Side-chain swaps in a minibinder against (R)-specific enoyl-CoA hydratase

The target was a bacterial (R)-specific enoyl-CoA hydratase.

Target sequence: MNAAFQPTDPSVDHVDQIAFEDLVIGQTAEIRHEVSEEGVRTFAHLTGDTNPIHLSEAYAANTRFGGRIAHGLYTASLISAVLGTKLPGPGAVYLSQTMKFRAPVRLGDVVVTQVEITALDPGRQRATFFCTCSVGDKVVLDGEAQVMVPSRSEIEAELA

Starting binder sequence: RILSAEEIREIAKRNAERAKAGLLSTETTKTSVAQLIEEFIELAKKEGKKPDEEDAKRLLEELKDKEDLEDILKLFEELIKMLEAYEKEQ

Folding the sequences together gives this model.
Amino acid sequence: MNAAFQPTDPSVDHVDQIAFEDLVIGQTAEIRHEVSEEGVRTFAHLTGDTNPIHLSEAYAANTRFGGRIAHGLYTASLISAVLGTKLPGPGAVYLSQTMKFRAPVRLGDVVVTQVEITALDPGRQRATFFCTCSVGDKVVLDGEAQVMVPSRSEIEAELA
Amino acid sequence: RILSAEEIREIAKRNAERAKAGLLSTETTKTSVAQLIEEFIELAKKEGKKPDEEDAKRLLEELKDKEDLEDILKLFEELIKMLEAYEKEQ
């Protein structure tokens, strides 16, 4: 028995996949995420982005921000979570993302990330999403994502 | 499923506002309005509203020649007006 090939989380072995044909322009999905100190420290060590503006309250207090802020890309990564787990969800391929950082995100903030289908291109099996991250009523990040979504026939062929 | 006129109009309003604010690329804006016009064509066809179907088809043809954001946005506004009138025909 090869011990290196073992399931790590069987709760995700079964996935329901949304086919390209099931997508509708204007469809939305969202998640909520609380920015924690542990999350920001983990992101910094994982990526190597250890800028003290994210990690040192003493340093950050003396900046124009007056305190620590989350990495812009920490916040942007939440778009991937919505696209990959909710809409379109598993099976989709994340192709591109534009983004503009509108306001800082602070430790303790609750970020709501929403995606909305703005265009569908059947010839390329591509869905375009308008994406926002918000803290309260304030949009802190927005952008446009492109995602390839498998057709129903492609999904069915994988099951055969 | 076929979108209602209200659903098409609300999506069109949101995407036109996003495009005016520079939040959507011109390519996305053009594709979005084209798809919304096509949704309206299918709705008008299903409901037997031939003049609305023909007007929407004419709008879609007019869009094909537009490449500037300002011109595309004018067609968005025209679509929204058509949908407002369509909703009031009850």

All structures were computed, and the effects on binding are predictions that have not been checked by experiment.

(1) The first mutant carried R18A+T31E+L36F. In the starting binder, the initial baseline, R18 on helix 1 formed a salt bridge with target E116 and lay against target F130. On helix 2, T31 touched target A119 and L36 touched target I25. The mutant was expected to be a far weaker binder. It could not be placed reliably on the target. Loss of the salt bridge was a plausible cause, although the added charge or bulk on helix 2 may have contributed.

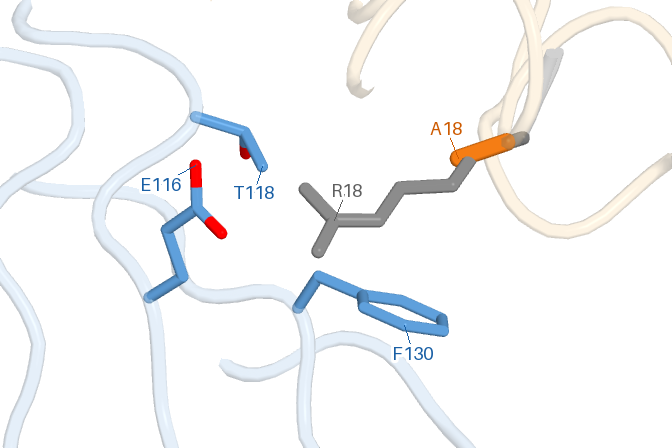
R18A laid onto the earlier design's pose, with the old side chain gray, the new one orange and target E116, T118 and F130 blue. The close-ups each come from a single predicted structure, whose polar contacts are dashed; the description keeps to bonds found in a majority of the models.

(2) R18Y+S32A replaced the same arginine along with S32 on helix 2, which hydrogen-bonded to the backbone of target T118. The pair was predicted to be harmful. Y18 still touched target F130 but met target E116 through packing and a hydrogen bond, while A32 only grazed target T118. New hydrogen bonds formed elsewhere, yet helix 2 lost packing against target I25, A119 and L120. Losing either the charge pair or the serine's anchoring bond could have outweighed the gains.

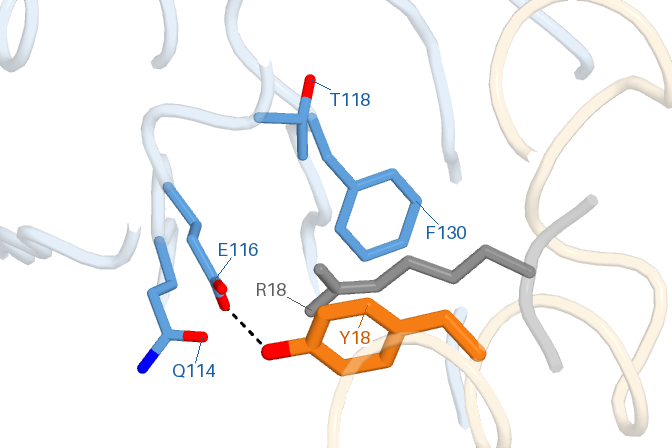
R18Y with target Q114, E116, T118 and F130.

(3) In I11V+E39Q+E70A, only I11 on helix 1 had steady contacts beforehand, with target I25 and G26; E39 lay on helix 2 and E70 on helix 4. This mutant was expected to be a stronger binder and became the baseline. V11 kept only the contact with target G26, Q39 brushed target I25, and A70 made no lasting contact. A smaller hydrophobic group or less negative charge may have suited a site with several acidic residues, but no swap was isolated.

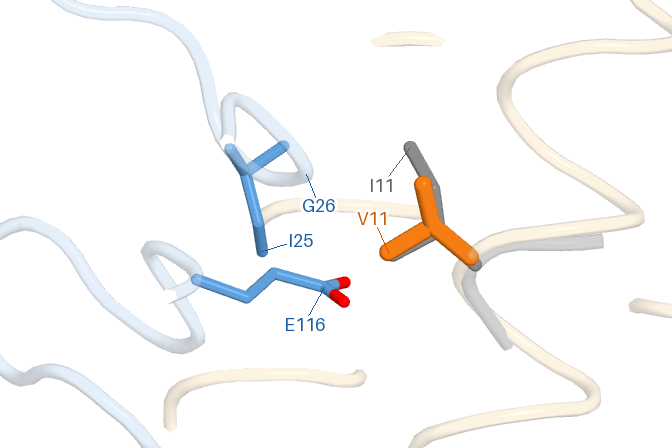
I11V with target I25, G26 and E116.

(4) E78K reversed a charge on helix 4, at a position with no steady target contact. The swap was predicted to be harmless but brought no gain and was not kept. The lysine did not engage the target either, which probably explained the result.

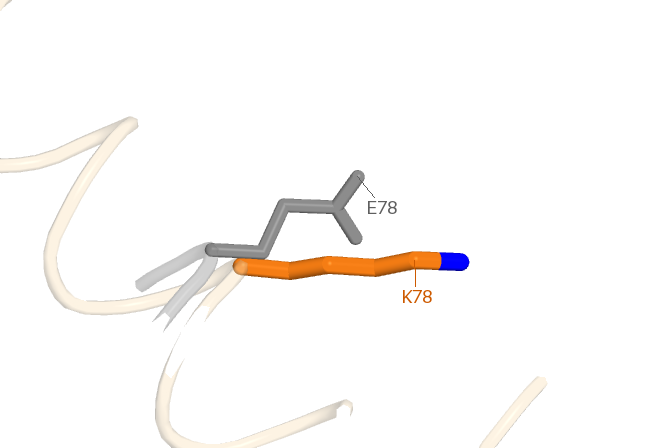
E78K, with no target residue close enough to draw.

(5) R1Y+V11N altered the N-terminal R1, which grazed target V24, and V11, which rested on target G26. The prediction was for a much weaker binder. Y1 packed against target V24, and N11 touched target I25 and hydrogen-bonded to the target G26 backbone. Binder Q35 shifted its packing from target A119 to I25. The cost of stripping water from a polar amide may have exceeded the new bond's worth, though the tyrosine could also have been responsible.

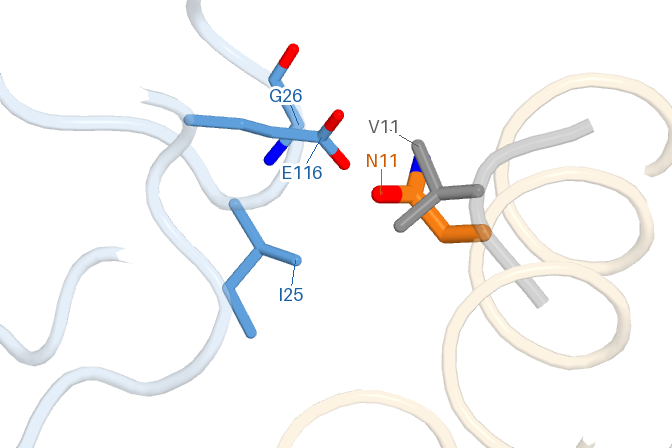
V11N with target I25, G26 and E116.

(6) The next mutant was L24H+S25K+Q39Y. In the loop after helix 1, L24 lay against target F130 and E144 and S25 skimmed target E144; Q39 lightly touched target I25. Together the swaps were predicted to be very harmful. H24 retained only target F130, and K25 remained marginal. Y39 packed against target V24 and I25 and bonded to the latter's backbone, but binder L3, T28 and Q35 lost packing on target V24, E144 and A119, respectively. The new contacts may have come at the expense of the overall fit.

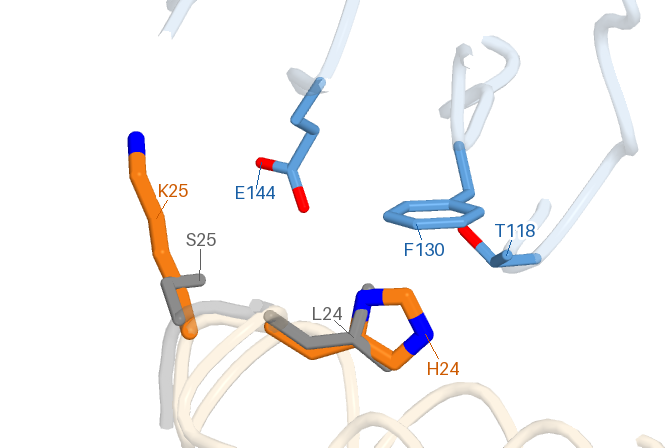
L24H+S25K with target T118, F130 and E144.

(7) R14H+N15S+R18L changed one face of helix 1, where both arginines formed salt bridges with target E116, R18 touched target F130 and N15 touched target T118. A far weaker binder was expected. Modeling gave no dependable bound arrangement. Neither leucine nor a mostly neutral histidine supplies arginine's charge, so lost pairing with target E116 was a likely cause.

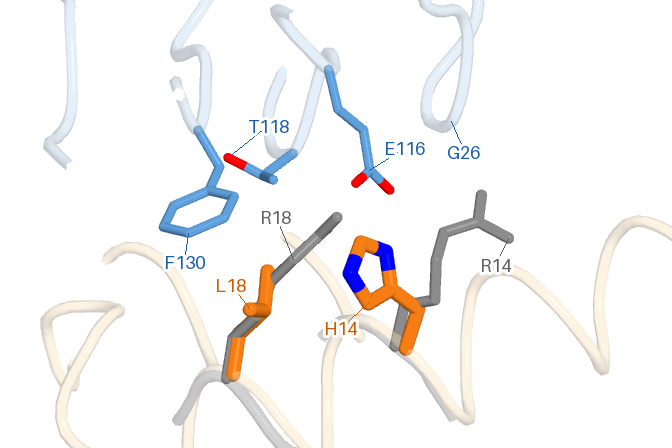
R14H+R18L with target G26, E116, T118 and F130.

(8) R1K+Q35I replaced R1, in marginal contact with target V24, and Q35 on helix 2, which packed against target A119 and L120 and hydrogen-bonded to the L120 backbone. The combination was predicted to be helpful and became the baseline. K1 settled against target V24. I35 gave up the hydrogen bond but added target I25 to its packing partners. Closer contact with these neighboring hydrophobic residues may have accounted for the gain, through either swap or both.

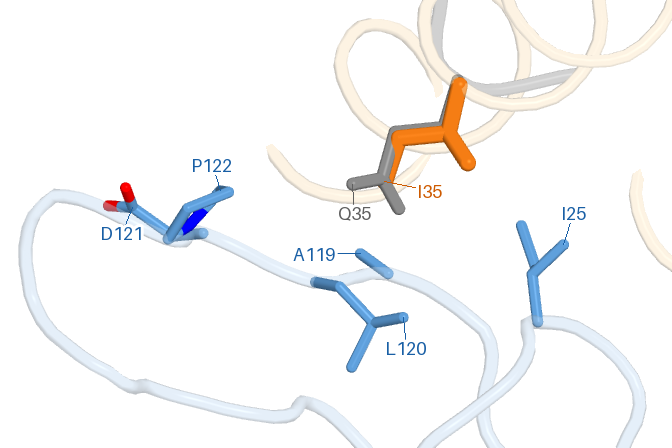
Q35I with target I25, A119, L120, D121 and P122.

(9) R58K exchanged a helix 3 residue that had no persistent contact with the target. Predicted binding was essentially unchanged, and the baseline stayed. K58 preserved the charge and likewise found no target partner.

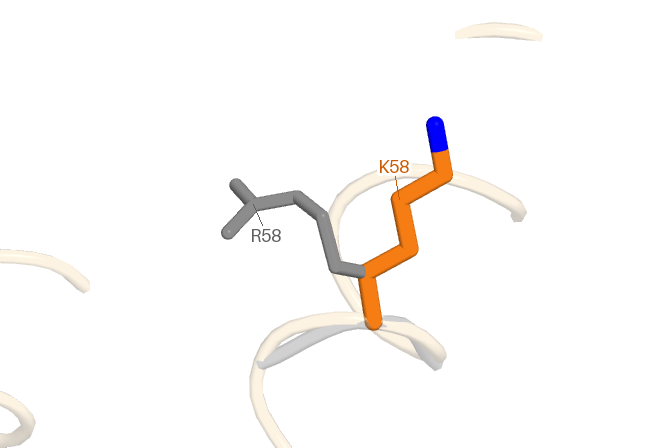
R58K, with no target residue in drawing range.

(10) N15I+A21N+L24I involved N15, which touched target T118; A21 on helix 1, which had no steady contact; and L24, which touched target F130 and E144. The set was predicted to be harmless, without benefit, and was not adopted. I15 reached target I25 as well as T118, and N21 stayed unengaged. I24 only skimmed target T118, F130 and E144, and the binder's S25 backbone lost a hydrogen bond to target E144. Gains on the helix may have offset losses in the loop.

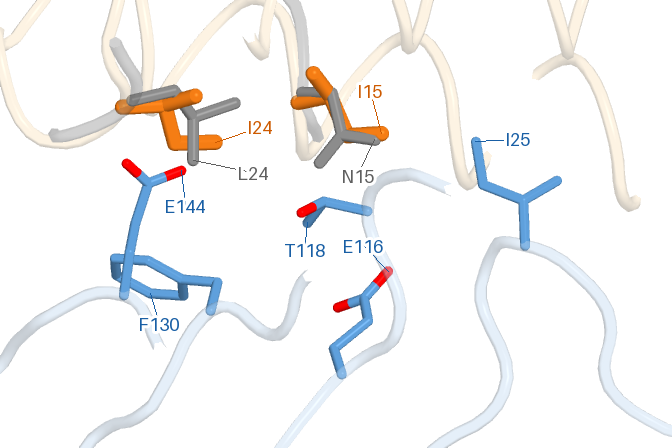
N15I+L24I with target I25, E116, T118, F130 and E144.

(11) E47D shortened an acidic side chain on helix 2 that made no steady target contact. The mutant was expected to bind about as well as the baseline and was set aside. D47 carried the same charge and also remained outside the interface.

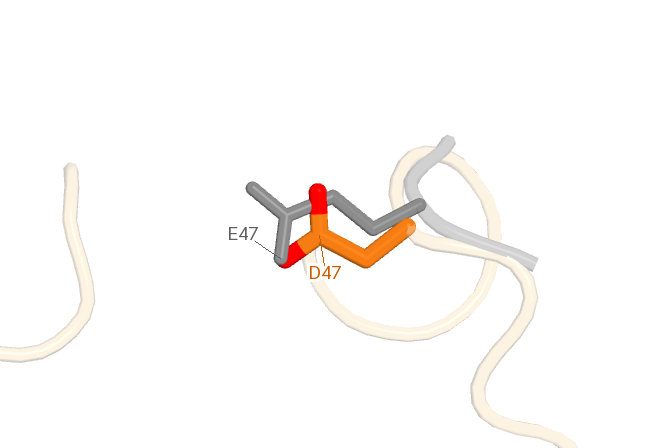
E47D, with no target residue near enough to show.

(12) L24Q alone replaced the loop leucine lying against target F130 and E144. This swap was predicted to be neutral, and leucine was retained. Q24 moved to target T118, which binder N15 ceased to touch, while target E144 lost its bond to binder S25 and its packing with binder T28. The contacts did not readily explain the outcome, which suggested some tolerance in this loop.

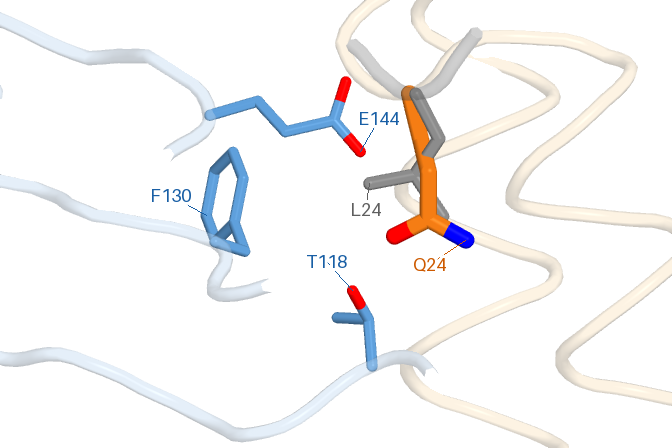
L24Q with target T118, F130 and E144.

(13) R14K+N15D+R18H changed the helix 1 trio that contacted target E116, T118 and F130. The swaps were predicted to be severely harmful. No trustworthy complex emerged. Although lysine kept one positive charge, histidine probably could not sustain the second salt bridge, and aspartate may have been repelled by target E116.

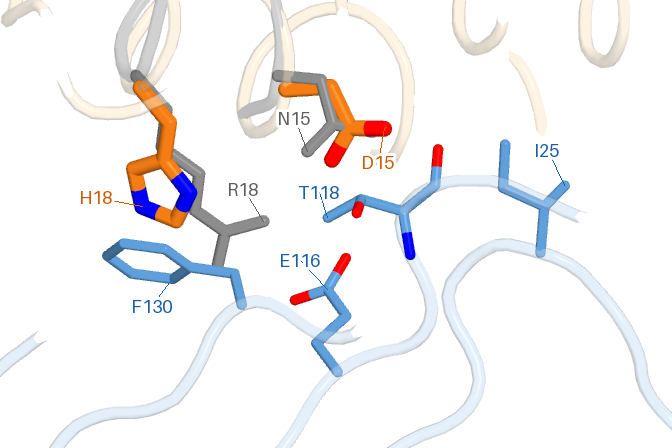
N15D+R18H laid onto the earlier design's pose, with target I25, E116, T118 and F130.

(14) K1F replaced the terminal lysine that rested against target V24. The result was expected to be a weaker binder. F1 touched the same residue, so the contacts offered no explanation. A flexible, positive side chain may have suited this position better than an aromatic ring, consistent with the tyrosine-bearing mutant 5.

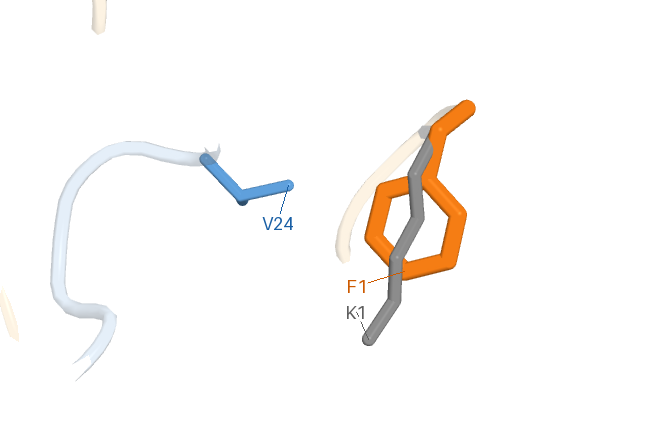
K1F with target V24.

(15) I35N put a small amide where isoleucine had packed against target I25, A119 and L120. Predicted to be helpful, the swap entered the baseline. N35 lost target A119 but kept the other two partners and restored the hydrogen bond to the target L120 backbone. Asparagine apparently combined the bond once made by glutamine with isoleucine's contact on target I25.

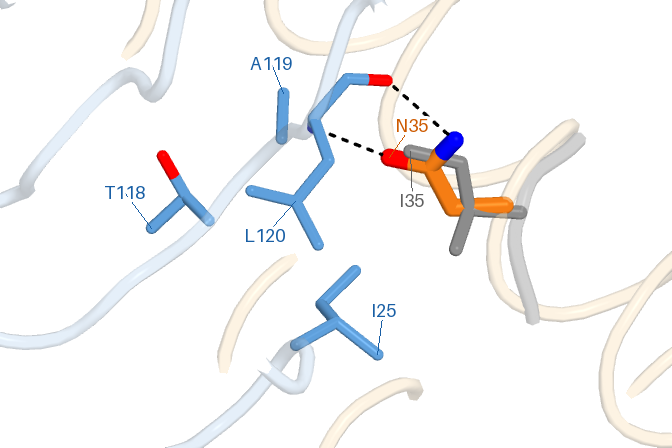
I35N with target I25, T118, A119 and L120.

(16) E47D was applied to the updated baseline, in which E47 still had no stable target partner. It was again predicted to be harmless, with no advantage, and was not carried forward. The aspartate gained no contact, so side-chain length probably mattered little here.

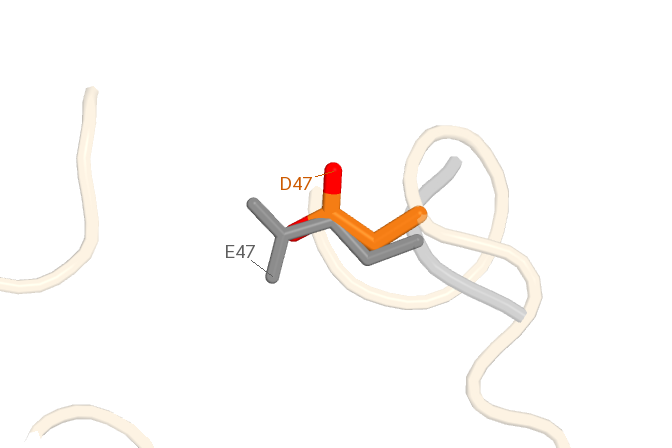
E47D, with no target residue close enough to draw.

(17) R14E+L23F replaced R14, salt-bridged to target E116, and loop residue L23, which lay against target F130. This mutant was expected to be a much weaker binder. Its position on the target could not be modeled with confidence. Repulsion between binder E14 and target E116 was a likely cause, although crowding by the phenylalanine could not be excluded.

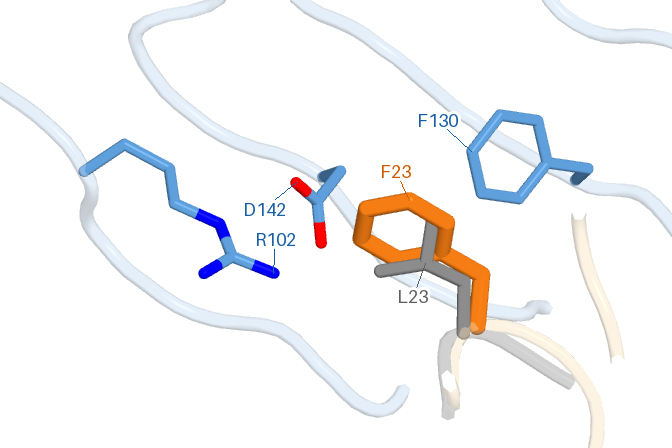
L23F with target R102, F130 and D142.

The best design overall was mutant 15, which carried R1K+I11V+Q35N+E39Q+E70A relative to the start. It was expected to be a far stronger binder than the starting design, and its interface was modeled with confidence.

Final binder sequence: KILSAEEIREVAKRNAERAKAGLLSTETTKTSVANLIEQFIELAKKEGKKPDEEDAKRLLEELKDKEDLADILKLFEELIKMLEAYEKEQ

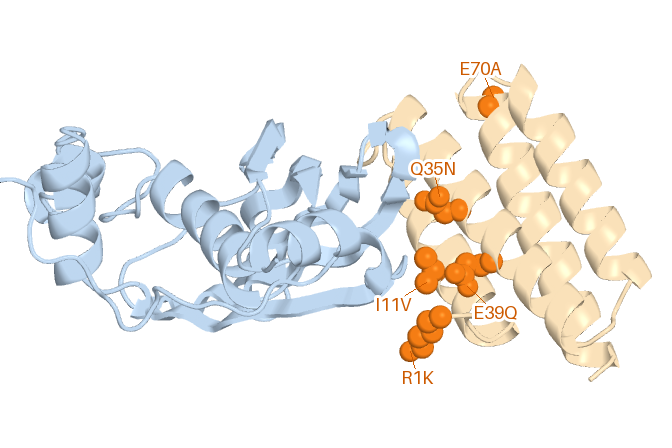
The final complex, with the target pale blue, the binder pale orange and side chains that differ from the start as orange spheres.

The predictions favored arginines at binder positions 14 and 18, paired with target E116. Every mutant that replaced either fared worse, though neither was changed alone. Around them, the favored design placed binder L23 and L24 against target F130 and N15 against target T118, with some tolerance at positions 15 and 24. Small polar residues anchored helix 2: T28 bonded to target E144, and S32 and N35 to the backbones of target T118 and L120. Position 35 did best with a short amide that could both pack and hydrogen-bond. The target's V24, I25 and G26 were covered by binder K1 and the aliphatic L3, V11 and L36.

The predictions argued against an aromatic residue at position 1 and, on evidence from combined swaps only, against acidic residues near target E116, a polar residue at position 11 and loss of the S32 hydroxyl. Added contacts were no guarantee of better predicted binding, and single swaps outside the interface made little difference.